The binder covered a largely helical surface of a bacterial HEPN domain-containing protein, where exposed aromatic side chains lay among charged and polar ones, bordered by loops. It was a 70-residue minibinder that laid two helices across this face.

Target sequence: MTKRFKDWIRQAESDLEHAGKSAKMRDFNWSCFASQQAAEKALKALYDYLGGEGWGHTIIKLLKDLPPEKVKVSEDLPGKAVYLDKLYILTRYPNGFDSGASIDFYTEREAEEAIKNAQDILSFVKAQIHQ

Starting binder: DKLLELILSMIRHPIRNLATAEDELEEAIEAGRSEEEVEYIENKIAALLAFIASYLKKYRDRAKEVAAQQ

In silico complex, binder last:
């Protein structure tokens, strides 16, 4: 029986690859979106692996609500989570990325940092799952 | 054209994510999740559709450029 957490990990990896490709195309808003989605899916995978459910969209809350008796969260991760939460575009621009205004809010530096932070969260999760 | 190939490869990802988001929406409704959680997933679906539309436009614009070069 295939656990759902493996599907979440695969999707998180795909999102992060997409974030890199989007940044190469200079679509920094899409890159930031995909990076945040990668982190969210990675943490949801960890919740599923531990036998729970991670609902919601706030990366810092998902990270902080992990059961401390089962998971020791690295000291550097909360700052990375907060960074990604700032990039969460769905709350600010619900009609999507084609408005032009969302392009003006995101830079190459922000996309590169989002990718790095999402990679660190994904790596943390994969280490907890021992994969 | 390498750029056209890249654009096409980029469209597959949001299509897969759209299918996943639709499953998430159905599960959230069946589980009786809050209106806020359901709305978050609905907004994600809207963003993914906009993403697909954006890349289709990029593809069409680049294809016109390539045709004009020939």
């Amino acid at each position: 029986m295939t656990k759902r957490f493996k599907d979440w990990i695969r999707q998180a990896e795909s999102d992060l690859e997409h974030a890199g490709k989007s940044a190469k195309m200079r679509d920094f808003n899409w890159s930031c979106f995909a990076s945040q989605q990668a982190a969210e899916k990675a943490l949801k995978a960890l919740y599923d692996y531990l036998g729970g459910e991670g609902w919601g969209h706030t990366i810092i809350k998902l990270l902080k609500d992990l059961p401390p008796e089962k998971v020791k969260v690295s000291e550097d991760l909360p700052g990375k989570a907060v960074y990604l939460d700032k990039l969460y575009i769905l709350t600010r621009y619900p009609n999507g990325f084609d408005s032009g205004a969302s392009i003006d809010f995101y830079t190459e530096r922000e996309a590169e940092e989002a990718i790095k932070n999402a990679q660190d969260i994904l790596s943390f999760v994969k280490a907890q799952i021992h994969q | 054209d390498k750029l056209l190939e890249l654009i096409l490869s980029m469209i597959r990802h949001p299509i897969r994510n759209l299918a996943t988001a639709e499953d998430e929406l159905e599960e959230a409704i069946e589980a009786g999740r809050s209106e806020e959680e359901v709305e978050y997933i609905e907004n994600k679906i809207a963003a993914l559709l906009a993403f697909i539309a954006s890349y289709l436009k990029k593809y069409r614009d680049r294809a016109k450029e390539v045709a004009a070069q020939q």

All structures and binding outcomes described here were computed, with no affinity measurements behind them. Each round made substitutions in the working design, the best binder so far, and was judged against it.

## Round 1: Arg33Lys

Arg33Lys, in the loop between the binder's helices, was predicted to be neutral. The arginine had rested against target Trp55, whereas the lysine formed a salt bridge with target Glu53. One surface contact apparently paid for the other, and Arg33 stayed.

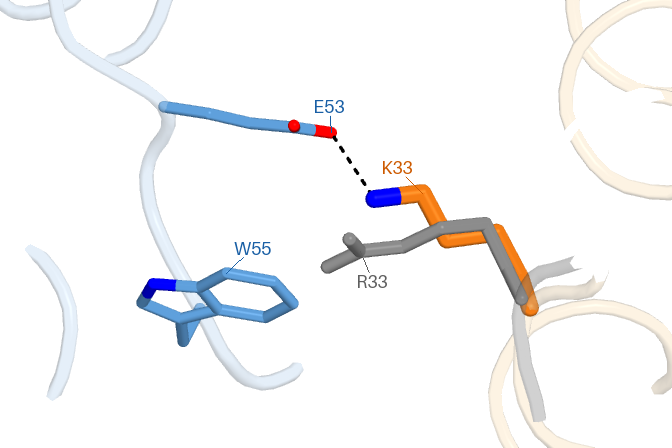
Arg33Lys near target Glu53 and Trp55, with the old side chain in gray, the new one in orange and target residues in blue. Each close-up shows one of several predicted models, with close polar atoms joined by dashes; the description keeps to bonds found in a majority of the models.

## Round 2: Tyr40His/Asn43Tyr/Tyr55Ile

Predicted binding was far weaker with Tyr40His/Asn43Tyr/Tyr55Ile, all in helix 2. Tyr40 had hydrogen-bonded to target Gln37 and Glu40 while packing against His57, Tyr88 and Leu90. Binder Tyr55 had engaged target Met25 and Asp27, and Asn43 had only grazed the surface. The variant could not be placed reliably, so losing both tyrosines was a plausible but unresolved cause.

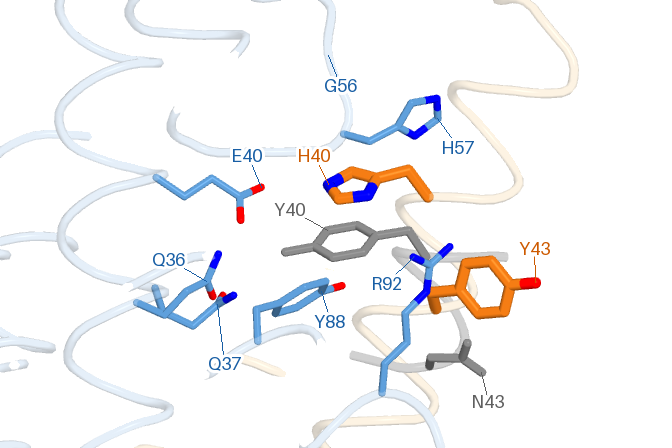
Tyr40His and Asn43Tyr, with target Gln37, Glu40, His57 and Tyr88.

## Round 3: Tyr40Arg/Ala47Val/Phe51Arg

Tyr40Arg/Ala47Val/Phe51Arg, along helix 2, was predicted to be deleterious. Arg40 reached the backbone of target His57 but lacked the tyrosine's hydrogen bonds to Gln37 and Glu40. Val47, like the alanine, touched target Phe33. Arg51 kept the phenylalanine's contact with target Trp30 and added polar links to His18, Ser22 and Asp27. These may have been poor compensation for two aromatic rings, since partly burying a charge is costly.

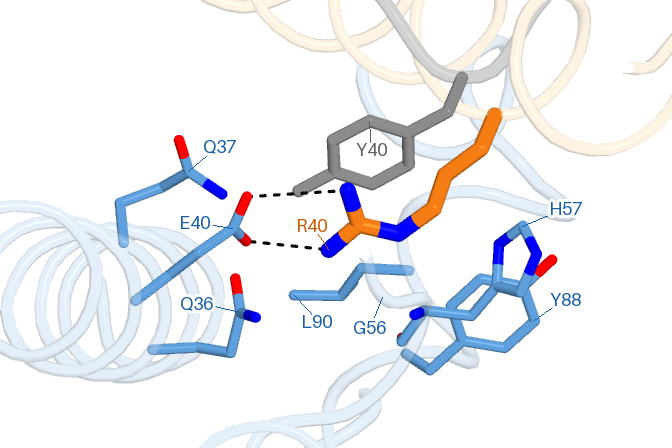
Tyr40Arg among target Gln37, Glu40, His57 and Tyr88.

## Round 4: Asn17Glu/Phe51Val

With Asn17Glu/Phe51Val, one substitution in each helix, predicted binding was weaker. Asn17 had hydrogen-bonded to both Asp15 and Lys41 of the target, something an uncharged amide does well. Glutamate paired with the lysine but brought a negative charge close to the aspartate. Val51 still touched target Trp30 but fell short of His18. Either substitution could have been responsible.

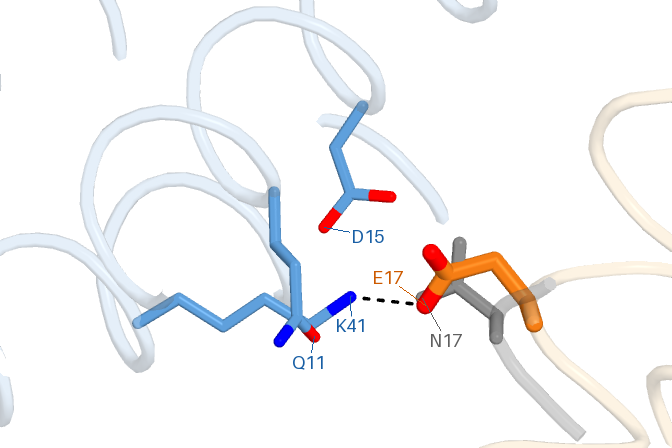
Asn17Glu beside target Gln11, Asp15 and Lys41.

## Round 5: Ser9Glu

Ser9Glu in helix 1 left predicted binding essentially unchanged. The serine had scarcely reached target Lys21, and the glutamate formed a salt bridge with it. Ion pairs at an interface's edge often gain little over their interactions with water, which may explain the result. The starting binder remained the working design.

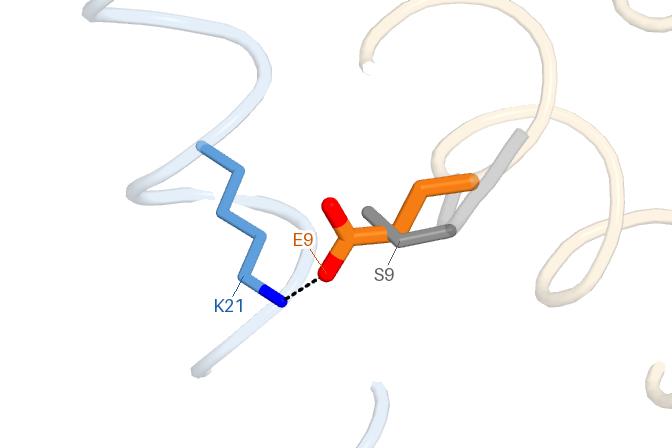
Ser9Glu and target Lys21.

## Round 6: Leu3Tyr/Leu48Met

Leu3Tyr/Leu48Met was predicted to be neutral and was not kept. Neither residue at position 3, near the start of helix 1, held a lasting contact. In helix 2, Met48 lay against target Phe33 as the leucine had, a conservative hydrophobic exchange. Binder Tyr40 and Lys44 lost their hydrogen bonds to target Gln37, while a few contacts appeared elsewhere.

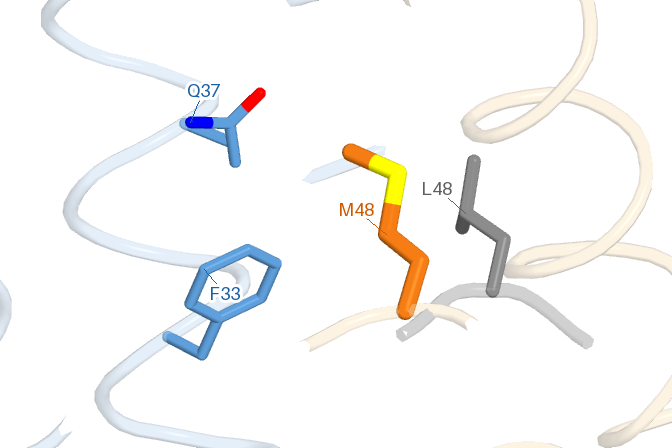
Leu48Met with target Phe33 and Gln37.

## Round 7: Arg16Ser/Tyr40Ile/Ala50Ser

Predicted binding weakened with Arg16Ser/Tyr40Ile/Ala50Ser. Position 16 in helix 1 had no persistent partner before or after, and Ser50 in helix 2 settled against target Phe97, which alanine had only brushed. Ile40 retained only target His57, giving up both hydrogen bonds and the packing against Tyr88 and Leu90. That made it the likeliest cause, though it was not tested alone.

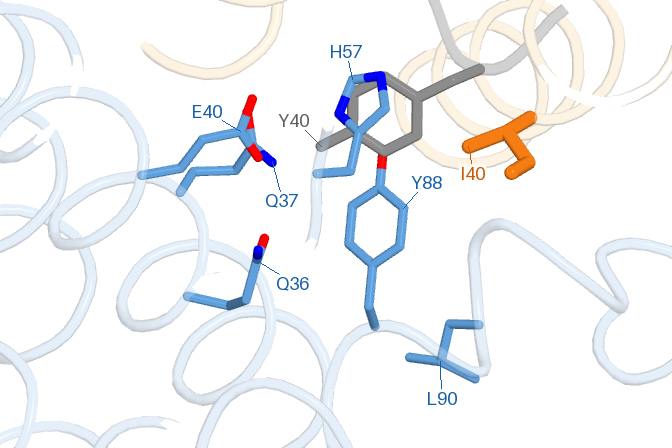
Tyr40Ile with target Gln37, Glu40, His57, Tyr88 and Leu90.

## Round 8: Asn17Arg/Ala46Tyr/Phe51Leu

Asn17Arg/Ala46Tyr/Phe51Leu was predicted to be strongly deleterious. Arg17 mirrored the earlier glutamate, pairing with target Asp15 while approaching the like-charged Lys41, which suggested that neither charge suited this site. In helix 2, Tyr46 met target Gly96 where alanine had grazed Pro94, and Leu51 contacted target Trp30 and Phe33 instead of His18 and Trp30. The whole binder shifted, further obscuring each substitution's share.

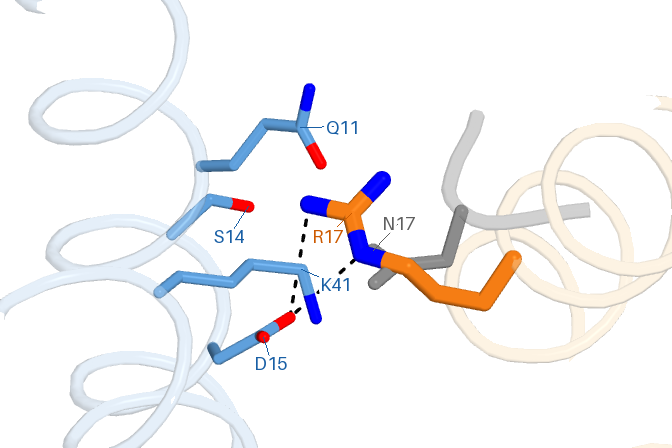
Asn17Arg near target Gln11, Asp15 and Lys41.

## Round 9: His13Ala/Glu24Tyr/Glu37Phe

The predicted effect of His13Ala/Glu24Tyr/Glu37Phe was neutral. In helix 1, Ala13 gave up the histidine's hydrogen bond to target Asp15, and Tyr24 left target Trp8 for Lys44, Trp55 and the Gly54 backbone. Phe37 in helix 2 covered target Trp55, Gly56 and His57, a loop the glutamate had hardly touched. Gains and losses may have cancelled, and the working design stood.

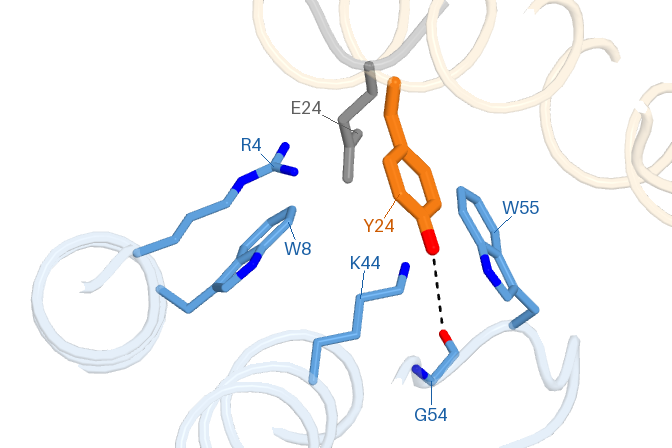
Glu24Tyr with target Trp8, Lys44, Gly54 and Trp55.

## Round 10: Tyr40Arg/Ser54Asp

Tyr40Arg/Ser54Asp, both in helix 2, made predicted binding much weaker. Arg40 kept none of the tyrosine's contacts, and position 54 had no stable partner as either residue. The binder moved, and in helix 1 Met10 lost target His18 and Lys21. Every variant lacking Tyr40 had fared worse, although each also carried other substitutions.

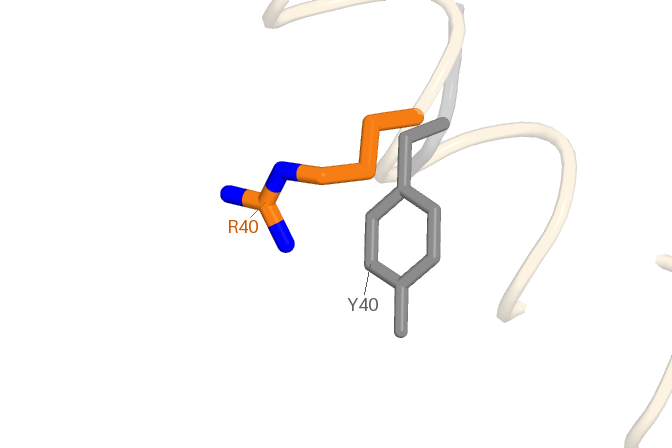
Tyr40Arg, with the old binder laid onto the new pose and no target residue near enough to draw.

## Round 11: Ser9Glu/Glu27His/Ala47Val

Ser9Glu/Glu27His/Ala47Val was predicted to be beneficial and became the working design. Ala47 in helix 2 had touched target Phe33 and Phe97, and valine added Ile89 and Leu90, plausibly filling this hydrophobic patch better. Late in helix 1, His27 exchanged a salt bridge with target Arg4 for a hydrogen bond to Glu53 and packing against Trp55. Glu9 merely skimmed target His18.

Since Ser9Glu alone had been neutral, the other two were likelier contributors. Neither was isolated, however, and Val47 had also appeared in the weaker variant of round 3.

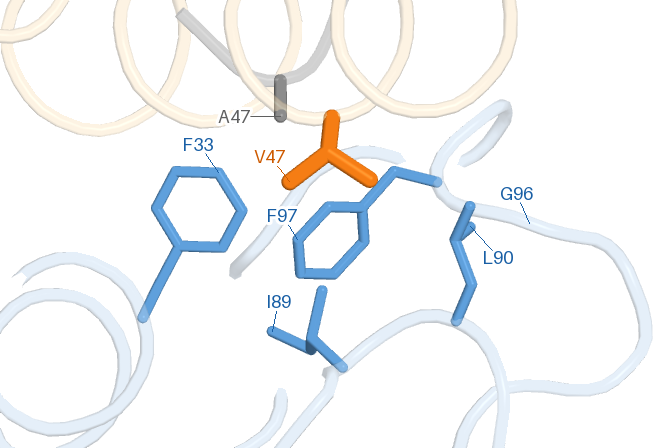
Ala47Val among target Phe33, Ile89, Leu90 and Phe97.

## Round 12: Thr20Val

Predicted binding held steady with Thr20Val in helix 1. The similarly shaped valine preserved packing against target Trp8 and Gln11 but could not hydrogen-bond to the latter. Shape seemed to matter more here than the hydroxyl, and Thr20 was retained.

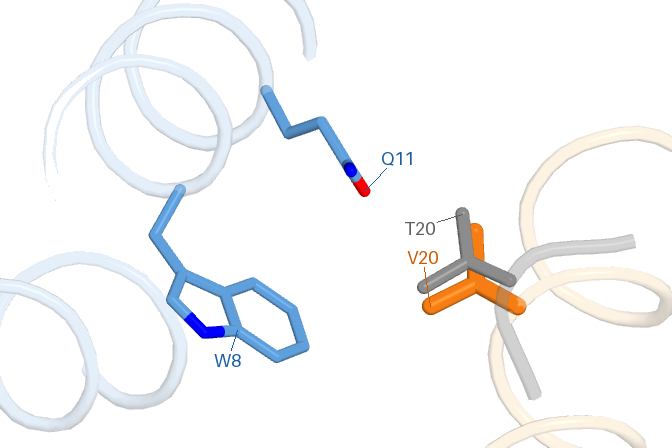
Thr20Val against target Trp8 and Gln11.

## Round 13: Phe51Tyr

Phe51Tyr in helix 2 gave stronger predicted binding and was carried forward. In the working design, the phenylalanine had contacted target Asn29, Trp30, Phe33 and Phe97. Tyrosine kept Trp30 and Phe33 and hydrogen-bonded to target His18, while binder His13 regained its bond to target Asp15. In this setting, the hydroxyl appeared to add a polar anchor while preserving aromatic packing.

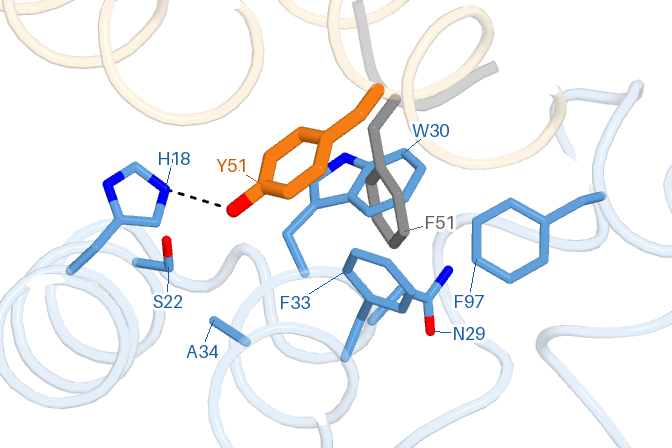
Phe51Tyr with target His18, Asn29, Trp30, Phe33 and Phe97.

## Round 14: Pro14Met/Tyr51Phe

Pro14Met/Tyr51Phe was predicted to be beneficial, giving a new working design. Pro14 in helix 1 had only brushed target His18, whereas methionine packed against target Trp30. Phe51 gave up the bond to His18 and recovered target Asn29 and Phe97.

This binder differed from the round 11 design only by Met14, which therefore accounted for the gain over that design. A flexible hydrophobic side chain suits a tryptophan surface, and removing a proline may also have steadied the helix.

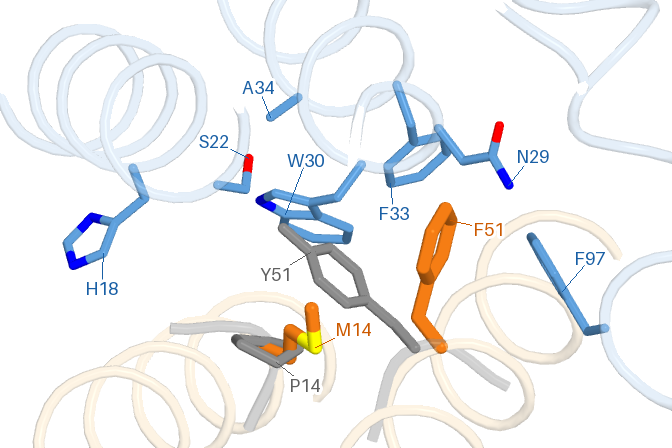
Pro14Met and Tyr51Phe with target His18, Trp30, Phe33 and Phe97.

## Round 15: Phe51Tyr

Phe51Tyr, now alongside Met14, was predicted to be neutral. The tyrosine hydrogen-bonded to the target backbone at Asn29 and Trp30 rather than to His18, and lost the phenylalanine's packing against Phe33 and Phe97. The hydroxyl's value evidently depended on its surroundings, perhaps because Met14 now occupied nearby space. Phe51 stayed.

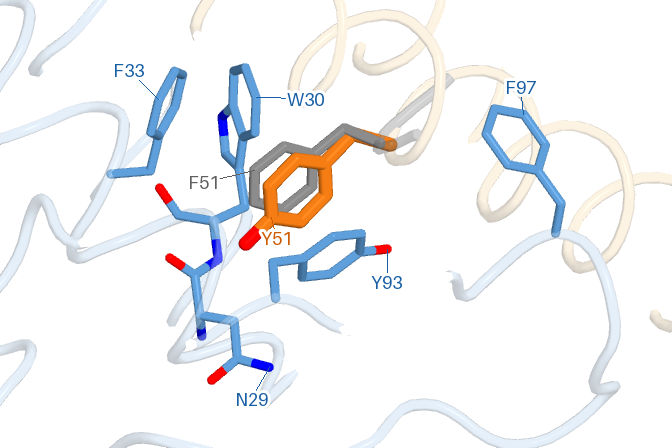
Phe51Tyr near target Asn29, Trp30, Phe33 and Phe97.

## Round 16: Leu3Phe/Ile41Ala/Ala50Glu

Leu3Phe/Ile41Ala/Ala50Glu made no appreciable difference to predicted binding and was set aside. Phe3 took over the leucine's contact with target Met25. In helix 2, position 41 had no consistent target partner either way, and Glu50 only grazed target Asn95 and Phe97, where alanine had packed against the latter. These positions seemed peripheral enough to tolerate change.

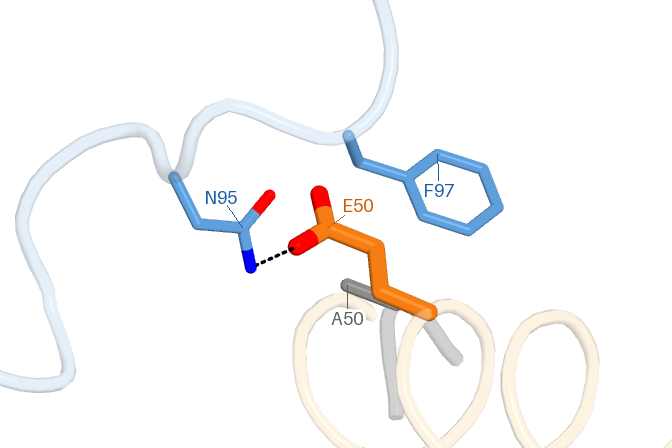
Ala50Glu beside target Asn95 and Phe97.

## Round 17: Leu48Asn

Leu48Asn in helix 2 was predicted to be neutral. Leucine had contacted target Trp30 and Phe33, and asparagine kept only Trp30. The contacts did not clearly explain why a polar residue was tolerated beside these rings. The working design was unchanged.

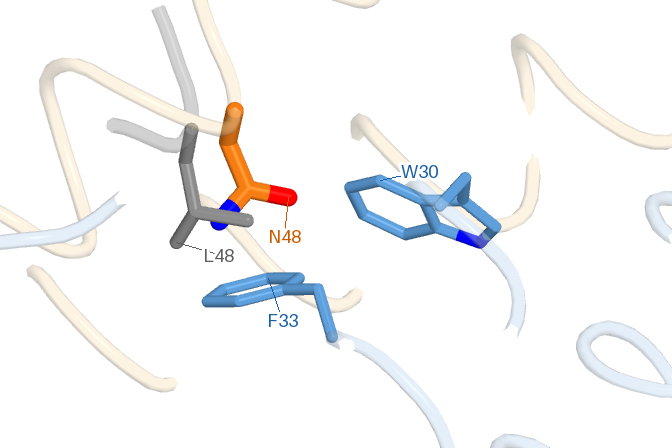
Leu48Asn with target Trp30 and Phe33.

## The best design and what the target wants

The best design came from round 14 and carried Ser9Glu/Pro14Met/Glu27His/Ala47Val. Its predicted binding was far stronger than that of the starting binder, and its interface was modelled with confidence.

Final binder: DKLLELILEMIRHMIRNLATAEDELEHAIEAGRSEEEVEYIENKIAVLLAFIASYLKKYRDRAKEVAAQQ

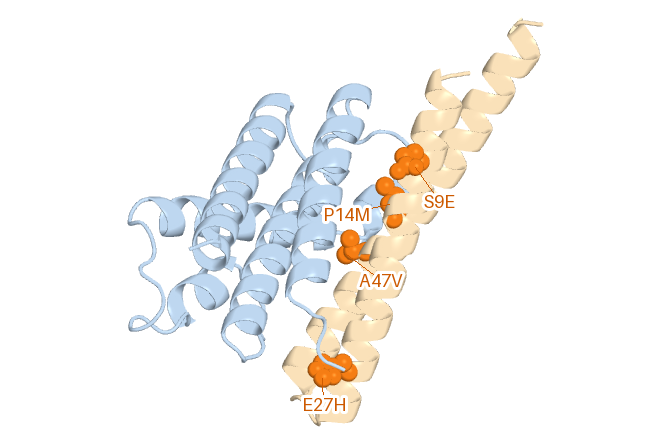
The final complex, with the target in pale blue, the binder in pale orange and side chains that differ from the start as orange spheres.

The predictions favored hydrophobic cover for the target's Trp30, Phe33 and Phe97. On the binder, that meant methionine at 14, the best-supported gain, and an aromatic ring at 51, either phenylalanine or tyrosine once Met14 was present. Valine at 47 fitted the same patch and histidine at 27 met target Glu53 and Trp55, though their benefit was seen only in combination.

At the polar sites, the predictions favored keeping binder Tyr40, with its ring against target His57 and Tyr88 and its hydroxyl at Glu40, and the uncharged Asn17 between target Asp15 and Lys41. Binder positions 3, 9, 20, 33, 48 and 50 tolerated the alternatives tried, and new salt bridges at the rim brought no predicted gain by themselves. The substitutions to avoid, each inferred from combined changes, were replacing Tyr40, putting either charge at 17 and removing the aromatic ring at 51.